# Substitutions in a minibinder against a DUF2959 protein

The target is a DUF2959 domain-containing protein from the PVC group.

Target sequence: MKHRLWLGILFSMLLICGCRGAYYSTMETFGVYKRDILKKKVLEARDDQKAASQQFTNALTHLKELYGYQGGNLEKTYNVLNRDYERSVERANAVHDRIKQMETVAGDLFTEWEKEIHQISSPTLQQGSRDKLRETRARYDDLHEALKRAERSMDPVLTQFHDQVLYLKHNLNAAAIGSLQGESANIQADITKLLADMNASIAEADRFIQNLH

Starting binder: LIKILTVIYYIIMDILDDIYDYYQRKLIDLYEKNGNSDEINDLIFDLDMFHKKMKKYYFKIFIKIIKKVLQ

Computed backbone of the complex, before any changes:
């Protein structure tokens, strides 16, 4: 039963992927080209980076409140931090999915452009288009690397955050706070680096959008 | 027929994404203006949850239609 359901889902996803060319052709009929679709995907990735940055900033604030704990309901404190961890994972997954969507459209754009260059008879026009493709691909590579750097910077933050949330869950007492305070400098430094990498990726996305006219 | 239905599915997903993108940007801007309000952060996540539910709903409808056509 479960295998038959999974095969049905897999078959449906293969049909969706196989019709991507038809989707592009239809969008082109309405004046929406692959470069327009890519611009939209870059903007979506930028916005998800902003949302992720806001969530990690919020998580850092609540971690600092934990490290400064002077009393109160530790169960409520755990619930806030656990919610922040879960939300941080959700933001990280959203960023990953947006980068994948962007990669697909960018790959399709560059593949089509390469093929069209070979159809140009004029050596001068062919070389001009090849130079433009190289420039555009280089700008995309800069953006892609900035997004991937921010994505990689999430891993040590999420690992440390999860460890601290689980430790607090298992040890809902004031002694646990002391142990977590001993780890506080590392996670705070890693979140600071993550936020810087996110800001850089947002700036690169804005630059790419401005230059893709 | 199946190609046409699949293209329509892509367009519906684009519309749902456009609606989400518009309101997500508004809420991100409001969050920044209002000093990182927890209430606005909650709304950002509620919007994301609603967006995921709507995409899942239309995916299920699309699958049902495709199964009927293939029979």
């Amino acid at each position: 039963m479960k295998h038959r359901l999974w095969l049905g889902i897999l078959f449906s996803m293969l049909l969706i992927c196989g019709c991507r060319g038809a989707y592009y052709s239809t969008m082109e009929t309405f004046g929406v080209y692959k470069r327009d679709i890519l611009k939209k995907k870059v903007l979506e990735a930028r916005d998800d980076q902003k949302a992720a940055s806001q969530q990690f900033t919020n998580a850092l604030t609540h971690l600092k409140e934990l490290y400064g704990y002077q009393g109160g309901n530790l169960e409520k404190t755990y619930n806030v931090l656990n919610r922040d961890y879960e939300r941080s994972v959700e933001r990280a997954n959203a960023v990953h999915d947006r980068i994948k969507q962007m990669e697909t459209v960018a790959g399709d754009l560059f593949t089509e452009w390469e093929k069209e260059i070979h159809q140009i008879s004029s050596p001068t026009l062919q070389q001009g288009s090849r130079d433009k493709l190289r420039e555009t691909r280089a700008r995309y590579d800069d953006l892609h690397e900035a997004l991937k750097r921010a994505e990689r910077s999430m891993d040590p933050v999420l690992t440390q955050f999860h460890d601290q949330v689980l430790y607090l869950k298992h040890n809902l007492n004031a002694a646990a706070i002391g142990s977590l305070q001993g780890e506080s400098a590392n996670i705070q430094a890693d979140i600071t680096k993550l936020l810087a990498d996110m800001n850089a990726s947002i700036a690169e996305a804005d630059r790419f959008i401005q230059n893709l006219h | 027929l199946i190609k046409i239905l699949t293209v329509i599915y892509y367009i519906i997903m684009d519309i749902l994404d456009d609606i989400y993108d518009y309101y997500q940007r508004k809420l991100i801007d409001l969050y920044e203006k209002n000093g990182n309000s927890d209430e606005i952060n909650d709304l950002i996540f509620d919007l994301d949850m609603f967006h995921k539910k709507m995409k899942k709903y239309y995916f299920k409808i699309f699958i049902k239609i495709i199964k009927k056509v293939l029979q």

All structures and outcomes here are computed predictions rather than measurements.

## Variant 1: glutamine 24 to leucine

What happens on changing glutamine 24 to leucine in the binder's first helix?

Result: Predicted affinity is higher, and this variant becomes the current lead. Gln24 hydrogen-bonds to target Asp48, whereas Leu24 rests against target Asp47 and Asp48. Even acidic residues have carbon atoms for leucine to cover, which may explain the gain. New salt bridges from binder Asp17 to target Lys41 and Arg98 may also contribute.

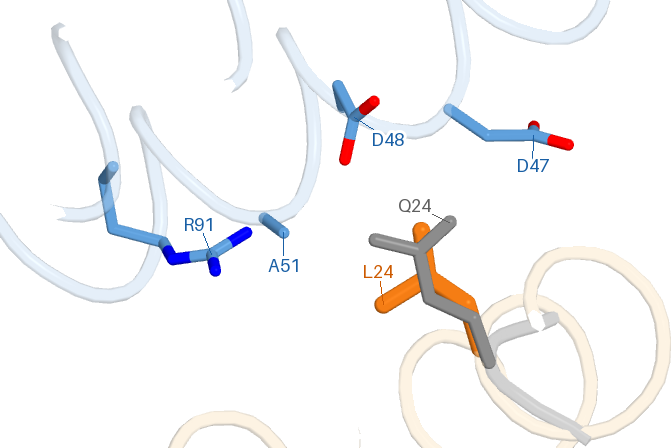
Glutamine 24 (gray) to leucine (orange), with target Asp47, Asp48, Ala51 and Arg91 in blue. The close-ups each come from a single predicted structure, whose polar contacts are dashed; the text counts only contacts that most of the models share.

## Variant 2: isoleucine 28 to leucine

One helical turn along, does switching isoleucine 28 to leucine matter?

Result: The substitution is predicted to be harmless but no improvement, so Ile28 stays. Both isomers lie against target Asp47 and Lys50, and leucine also reaches target Ala51. This patch seems to accept either branching pattern.

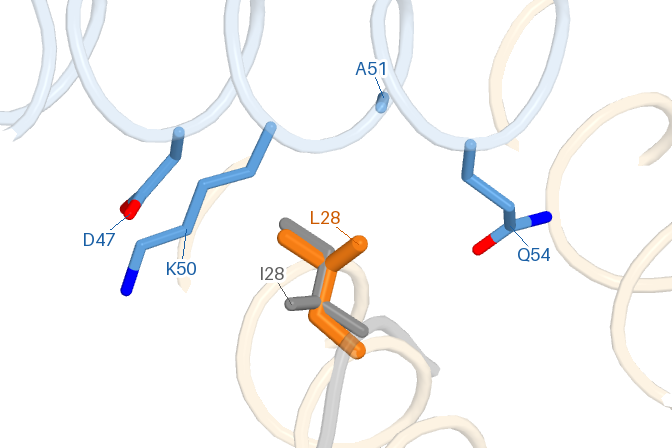
Isoleucine 28 to leucine, beside target Asp47, Lys50, Ala51 and Gln54.

## Variant 3: phenylalanine 62 to histidine

In the binder's second helix, what comes of changing phenylalanine 62 to histidine?

Result: Predicted affinity is lower than for the current lead. Either ring contacts target Ile16, but histidine is smaller and more polar, probably a poorer partner for a hydrocarbon side chain. Nearby, binder Ile66 loses contact with target Leu15.

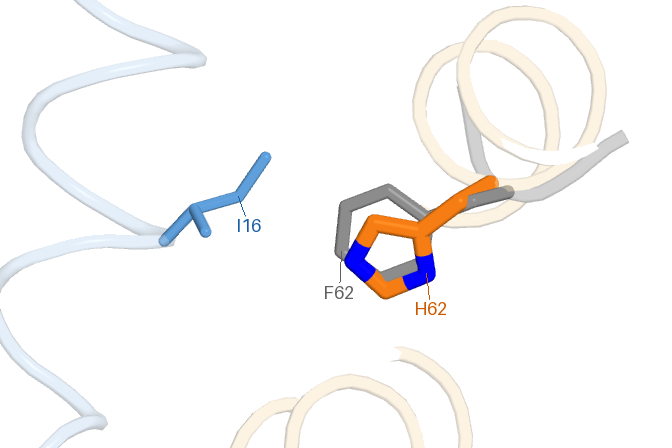
Phenylalanine 62 to histidine, next to target Ile16.

## Variant 4: histidine 51 to aspartate

How does the second helix respond to changing histidine 51 to aspartate?

Result: Predicted affinity is about the same, and His51 is kept. Histidine only grazes target Arg98. Aspartate could in principle pair with that arginine, yet it forms no lasting target contact, suggesting that this position contributes little.

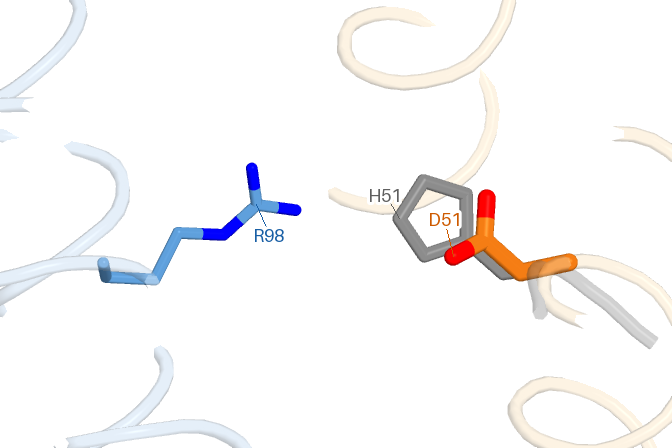
Histidine 51 to aspartate, with target Arg98.

## Variant 5: aspartate 48 to tryptophan

What follows from changing the binder's aspartate 48 to tryptophan, also in the second helix?

Result: This is predicted to be very harmful. Binder Asp48 lies against target Arg91 and forms a salt bridge with it, despite the like charge of target Glu90 nearby. With tryptophan, the binder cannot be placed reliably, so its new contacts are unknown. Lost charge pairing and added bulk are both plausible causes.

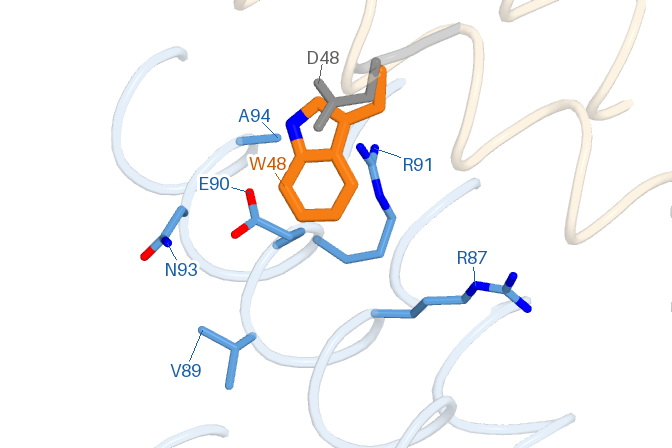
Aspartate 48 to tryptophan, overlaid on the earlier design's pose near target Arg87, Glu90, Arg91 and Ala94.

## Variant 6: asparagine 41 to glutamine

Near the start of the second helix, what does lengthening asparagine 41 to glutamine do?

Result: The substitution is predicted to be helpful, and it joins Leu24 in the current lead. Asn41 only skims target Gln54, Gln55 and Asn58, while Gln41 settles against target Gln55 and Arg87. The extra methylene apparently supplies reach while preserving an amide suited to this polar surface. Binder Asp38 also gains a salt bridge to target Arg87, though it comes close to the negative target Asp84.

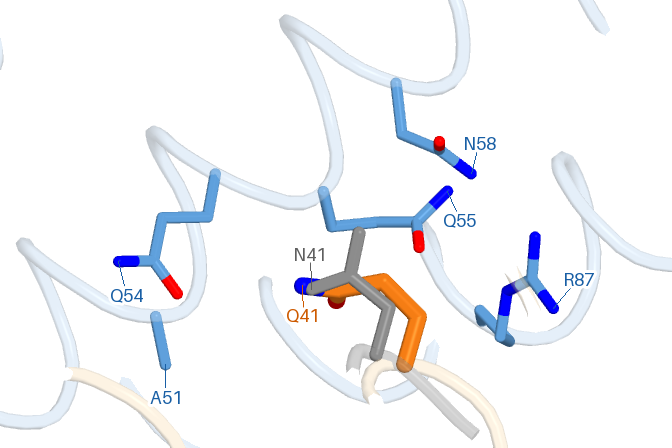
Asparagine 41 to glutamine, among target Gln54, Gln55, Asn58 and Arg87.

## Variant 7: serine 37 to asparagine

In the loop between the binder's helices, what is the effect of serine 37 to asparagine?

Result: Predicted affinity hardly moves, leaving the current lead in place. Both residues make only glancing contact with target Asn58, so there seems little to gain or lose.

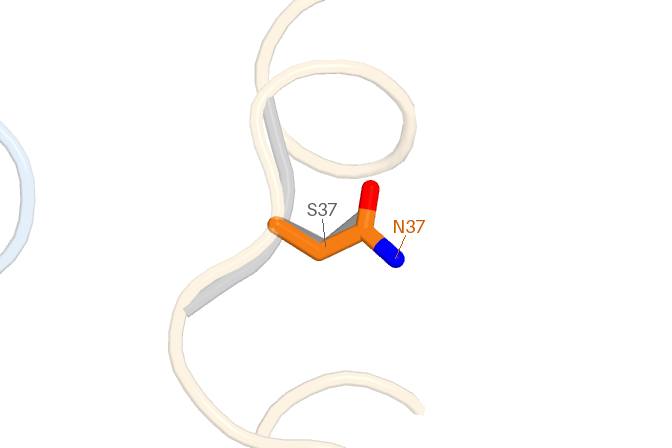
Serine 37 to asparagine, with no target residue near enough to draw.

## Variant 8: asparagine 36 to lysine

Next door in the loop, how does asparagine 36 to lysine fare?

Result: Lysine is predicted to be harmless, without benefit, and is not carried forward. Asn36 hydrogen-bonds to target Thr61, while Lys36 finds no consistent partner on the target. That hydrogen bond therefore looks dispensable.

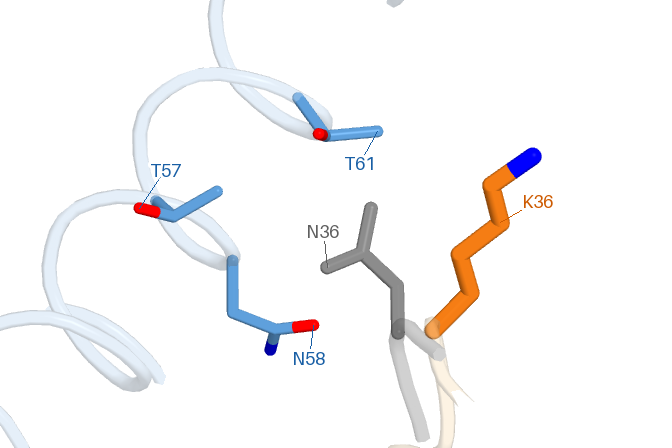
Asparagine 36 to lysine, with target Thr57, Asn58 and Thr61.

## Variant 9: phenylalanine 62 to glutamate

Back in the second helix, what about phenylalanine 62 to glutamate?

Result: Predicted affinity is much lower. Phe62 sits against target Ile16, but Glu62 forms a salt bridge with target Lys41, and the binder docks differently. The new charge pair does not appear to make up for the original arrangement. Together with the histidine variant, this suggests that position 62 needs a hydrophobic side chain.

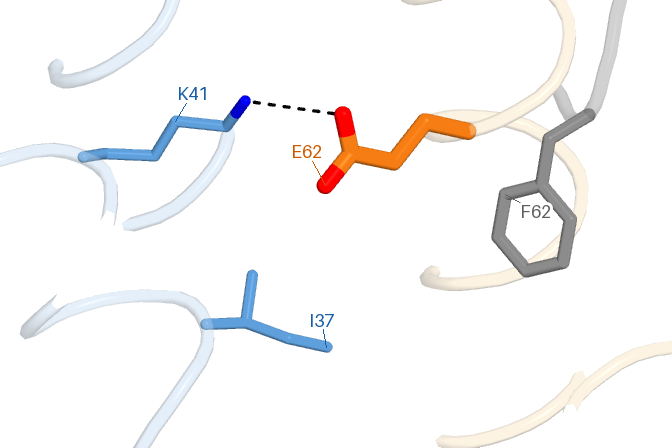
Phenylalanine 62 to glutamate, with the old binder overlaid on the new pose near target Ile37 and Lys41.

## Variant 10: aspartate 18 to glutamine

What does changing aspartate 18 to glutamine do in the middle of the first helix?

Result: The substitution is predicted to be harmful. Asp18 forms a salt bridge with target Lys40 while sitting near the negative target Glu44. Neutral Gln18 scarcely reaches either, so the lost attraction probably outweighs any relief from repulsion.

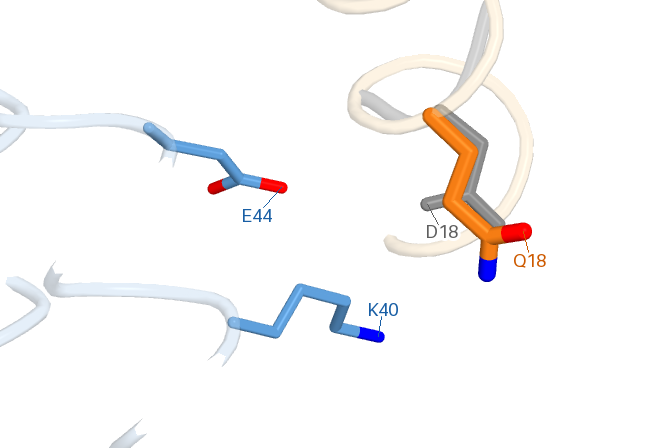
Aspartate 18 to glutamine, near target Lys40 and Glu44.

## Variant 11: asparagine 36 to threonine

How does the binder respond to asparagine 36 to threonine in its loop?

Result: Predicted affinity is far lower than for the current lead. Asn36 hydrogen-bonds to target Thr61, whereas the threonine variant yields no dependable model of the complex. Lysine gives up that bond at no apparent cost, so the contacts do not explain the drop. Threonine may instead favor a different loop shape.

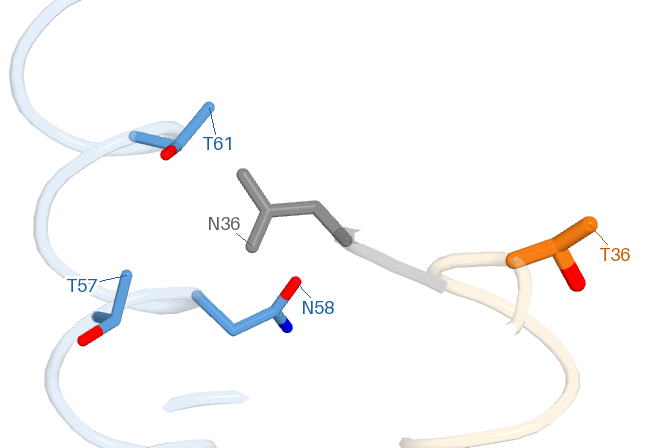
Asparagine 36 to threonine, overlaid on the earlier design's pose beside target Thr57, Asn58 and Thr61.

## Variant 12: glutamate 32 to histidine

Toward the end of the first helix, does glutamate 32 to histidine make a difference?

Result: Predicted affinity is essentially unchanged, and Glu32 remains. Either side chain merely brushes target Gln54, consistent with a peripheral position whose charge matters little.

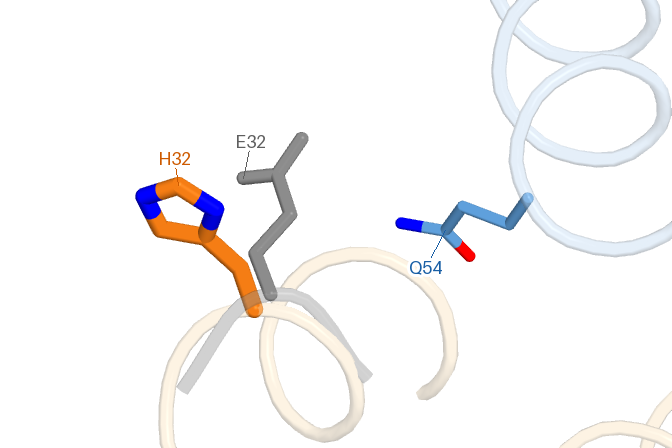
Glutamate 32 to histidine, near target Gln54.

## Variant 13: tyrosine 31 to arginine

One residue earlier, what is the outcome of tyrosine 31 to arginine?

Result: Arginine is predicted to be strongly harmful. Tyr31 leans on target Gln54 and hydrogen-bonds to its backbone, but how the Arg31 variant would dock is uncertain. A rigid ring can cover surface while holding its hydroxyl in place, a combination that flexible, charged arginine may be unable to reproduce.

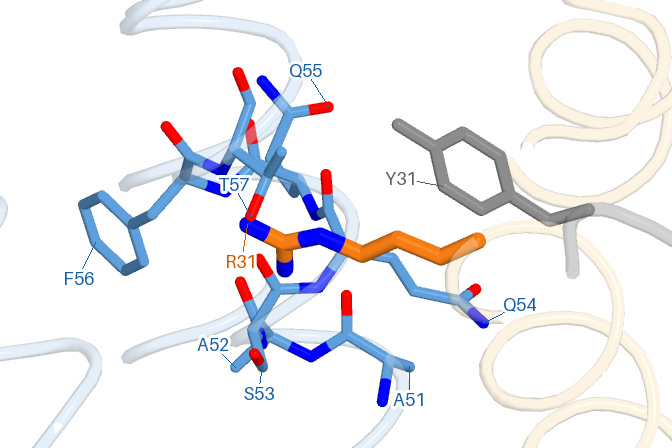
Tyrosine 31 to arginine, overlaid on the earlier design's pose along target Ala51 through Thr57.

## Variant 14: isoleucine 2 to threonine

At the start of the first helix, what results from isoleucine 2 to threonine?

Result: Predicted affinity stays level, so the current lead keeps Ile2. Both residues touch target Leu15, and threonine's methyl group may preserve enough nonpolar contact. Neighboring gains, such as binder Thr6 meeting target Ile16, could also compensate.

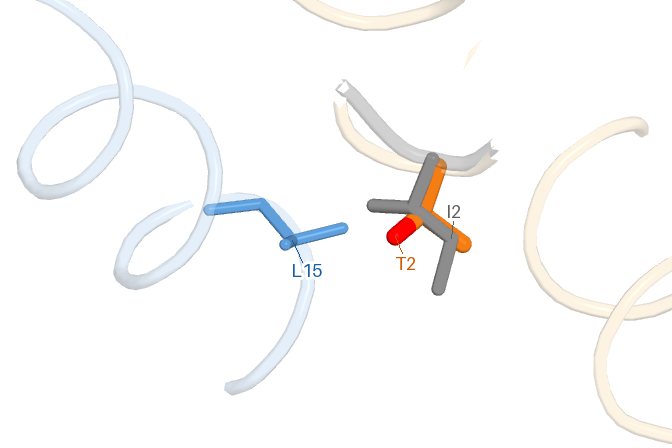
Isoleucine 2 to threonine, beside target Leu15.

## Variant 15: asparagine 36 to serine

What happens with asparagine 36 to serine in the binder's loop?

Result: Predicted affinity is sharply lower. The complex in which Asn36 bonds to target Thr61 gives way to one too uncertain to interpret. Serine is small and unbranched, so threonine's branching cannot be a shared explanation. Asparagine and lysine may suit the turn's backbone shape better than either hydroxyl-bearing residue, though the contacts cannot establish this.

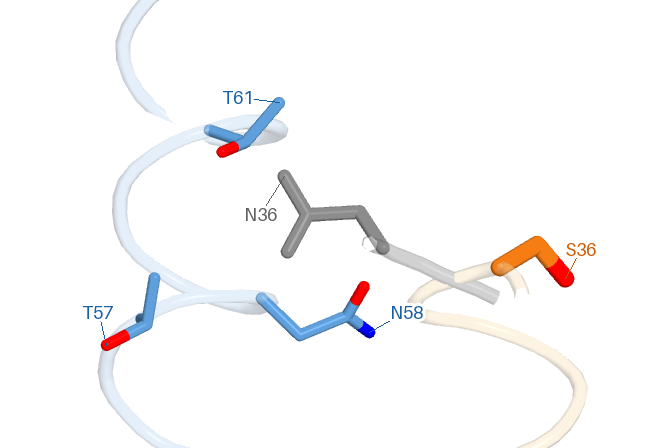
Asparagine 36 to serine, overlaid on the earlier design's pose near target Thr57, Asn58 and Thr61.

## The final design

The best design overall is variant 6, which combines glutamine 24 to leucine with asparagine 41 to glutamine. Its predicted affinity is much higher than the starting binder's, and its interface is modelled with confidence.

Final binder: LIKILTVIYYIIMDILDDIYDYYLRKLIDLYEKNGNSDEIQDLIFDLDMFHKKMKKYYFKIFIKIIKKVLQ

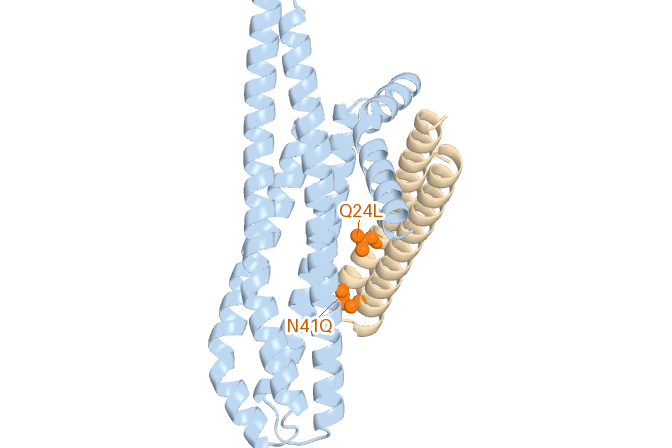
The final complex, with the target pale blue, the binder pale orange, and binder Leu24 and Gln41 as orange spheres.

## What this target wants from a binder

The predictions favor side chains that fit closely against the target's polar helices: leucine at binder position 24 against target Asp47 and Asp48, and glutamine at 41 against target Gln55 and Arg87. They also favor tyrosine at binder position 31 against target Gln54, and accept isoleucine or leucine at 28.

The hydrophobic patch around target Ile16 appears to want a nonpolar partner such as binder Phe62. Target Lys40 and Arg91 are best served, among the residues tried, by aspartates at binder positions 18 and 48, even with acidic target residues nearby.

On the binder, the predictions argue against polar or charged residues at 62, a neutral amide at 18, tryptophan at 48, arginine at 31, and serine or threonine at 36, where asparagine or lysine is accepted. Positions 2, 32, 37 and 51 each tolerate the substitution tried, without a predicted gain.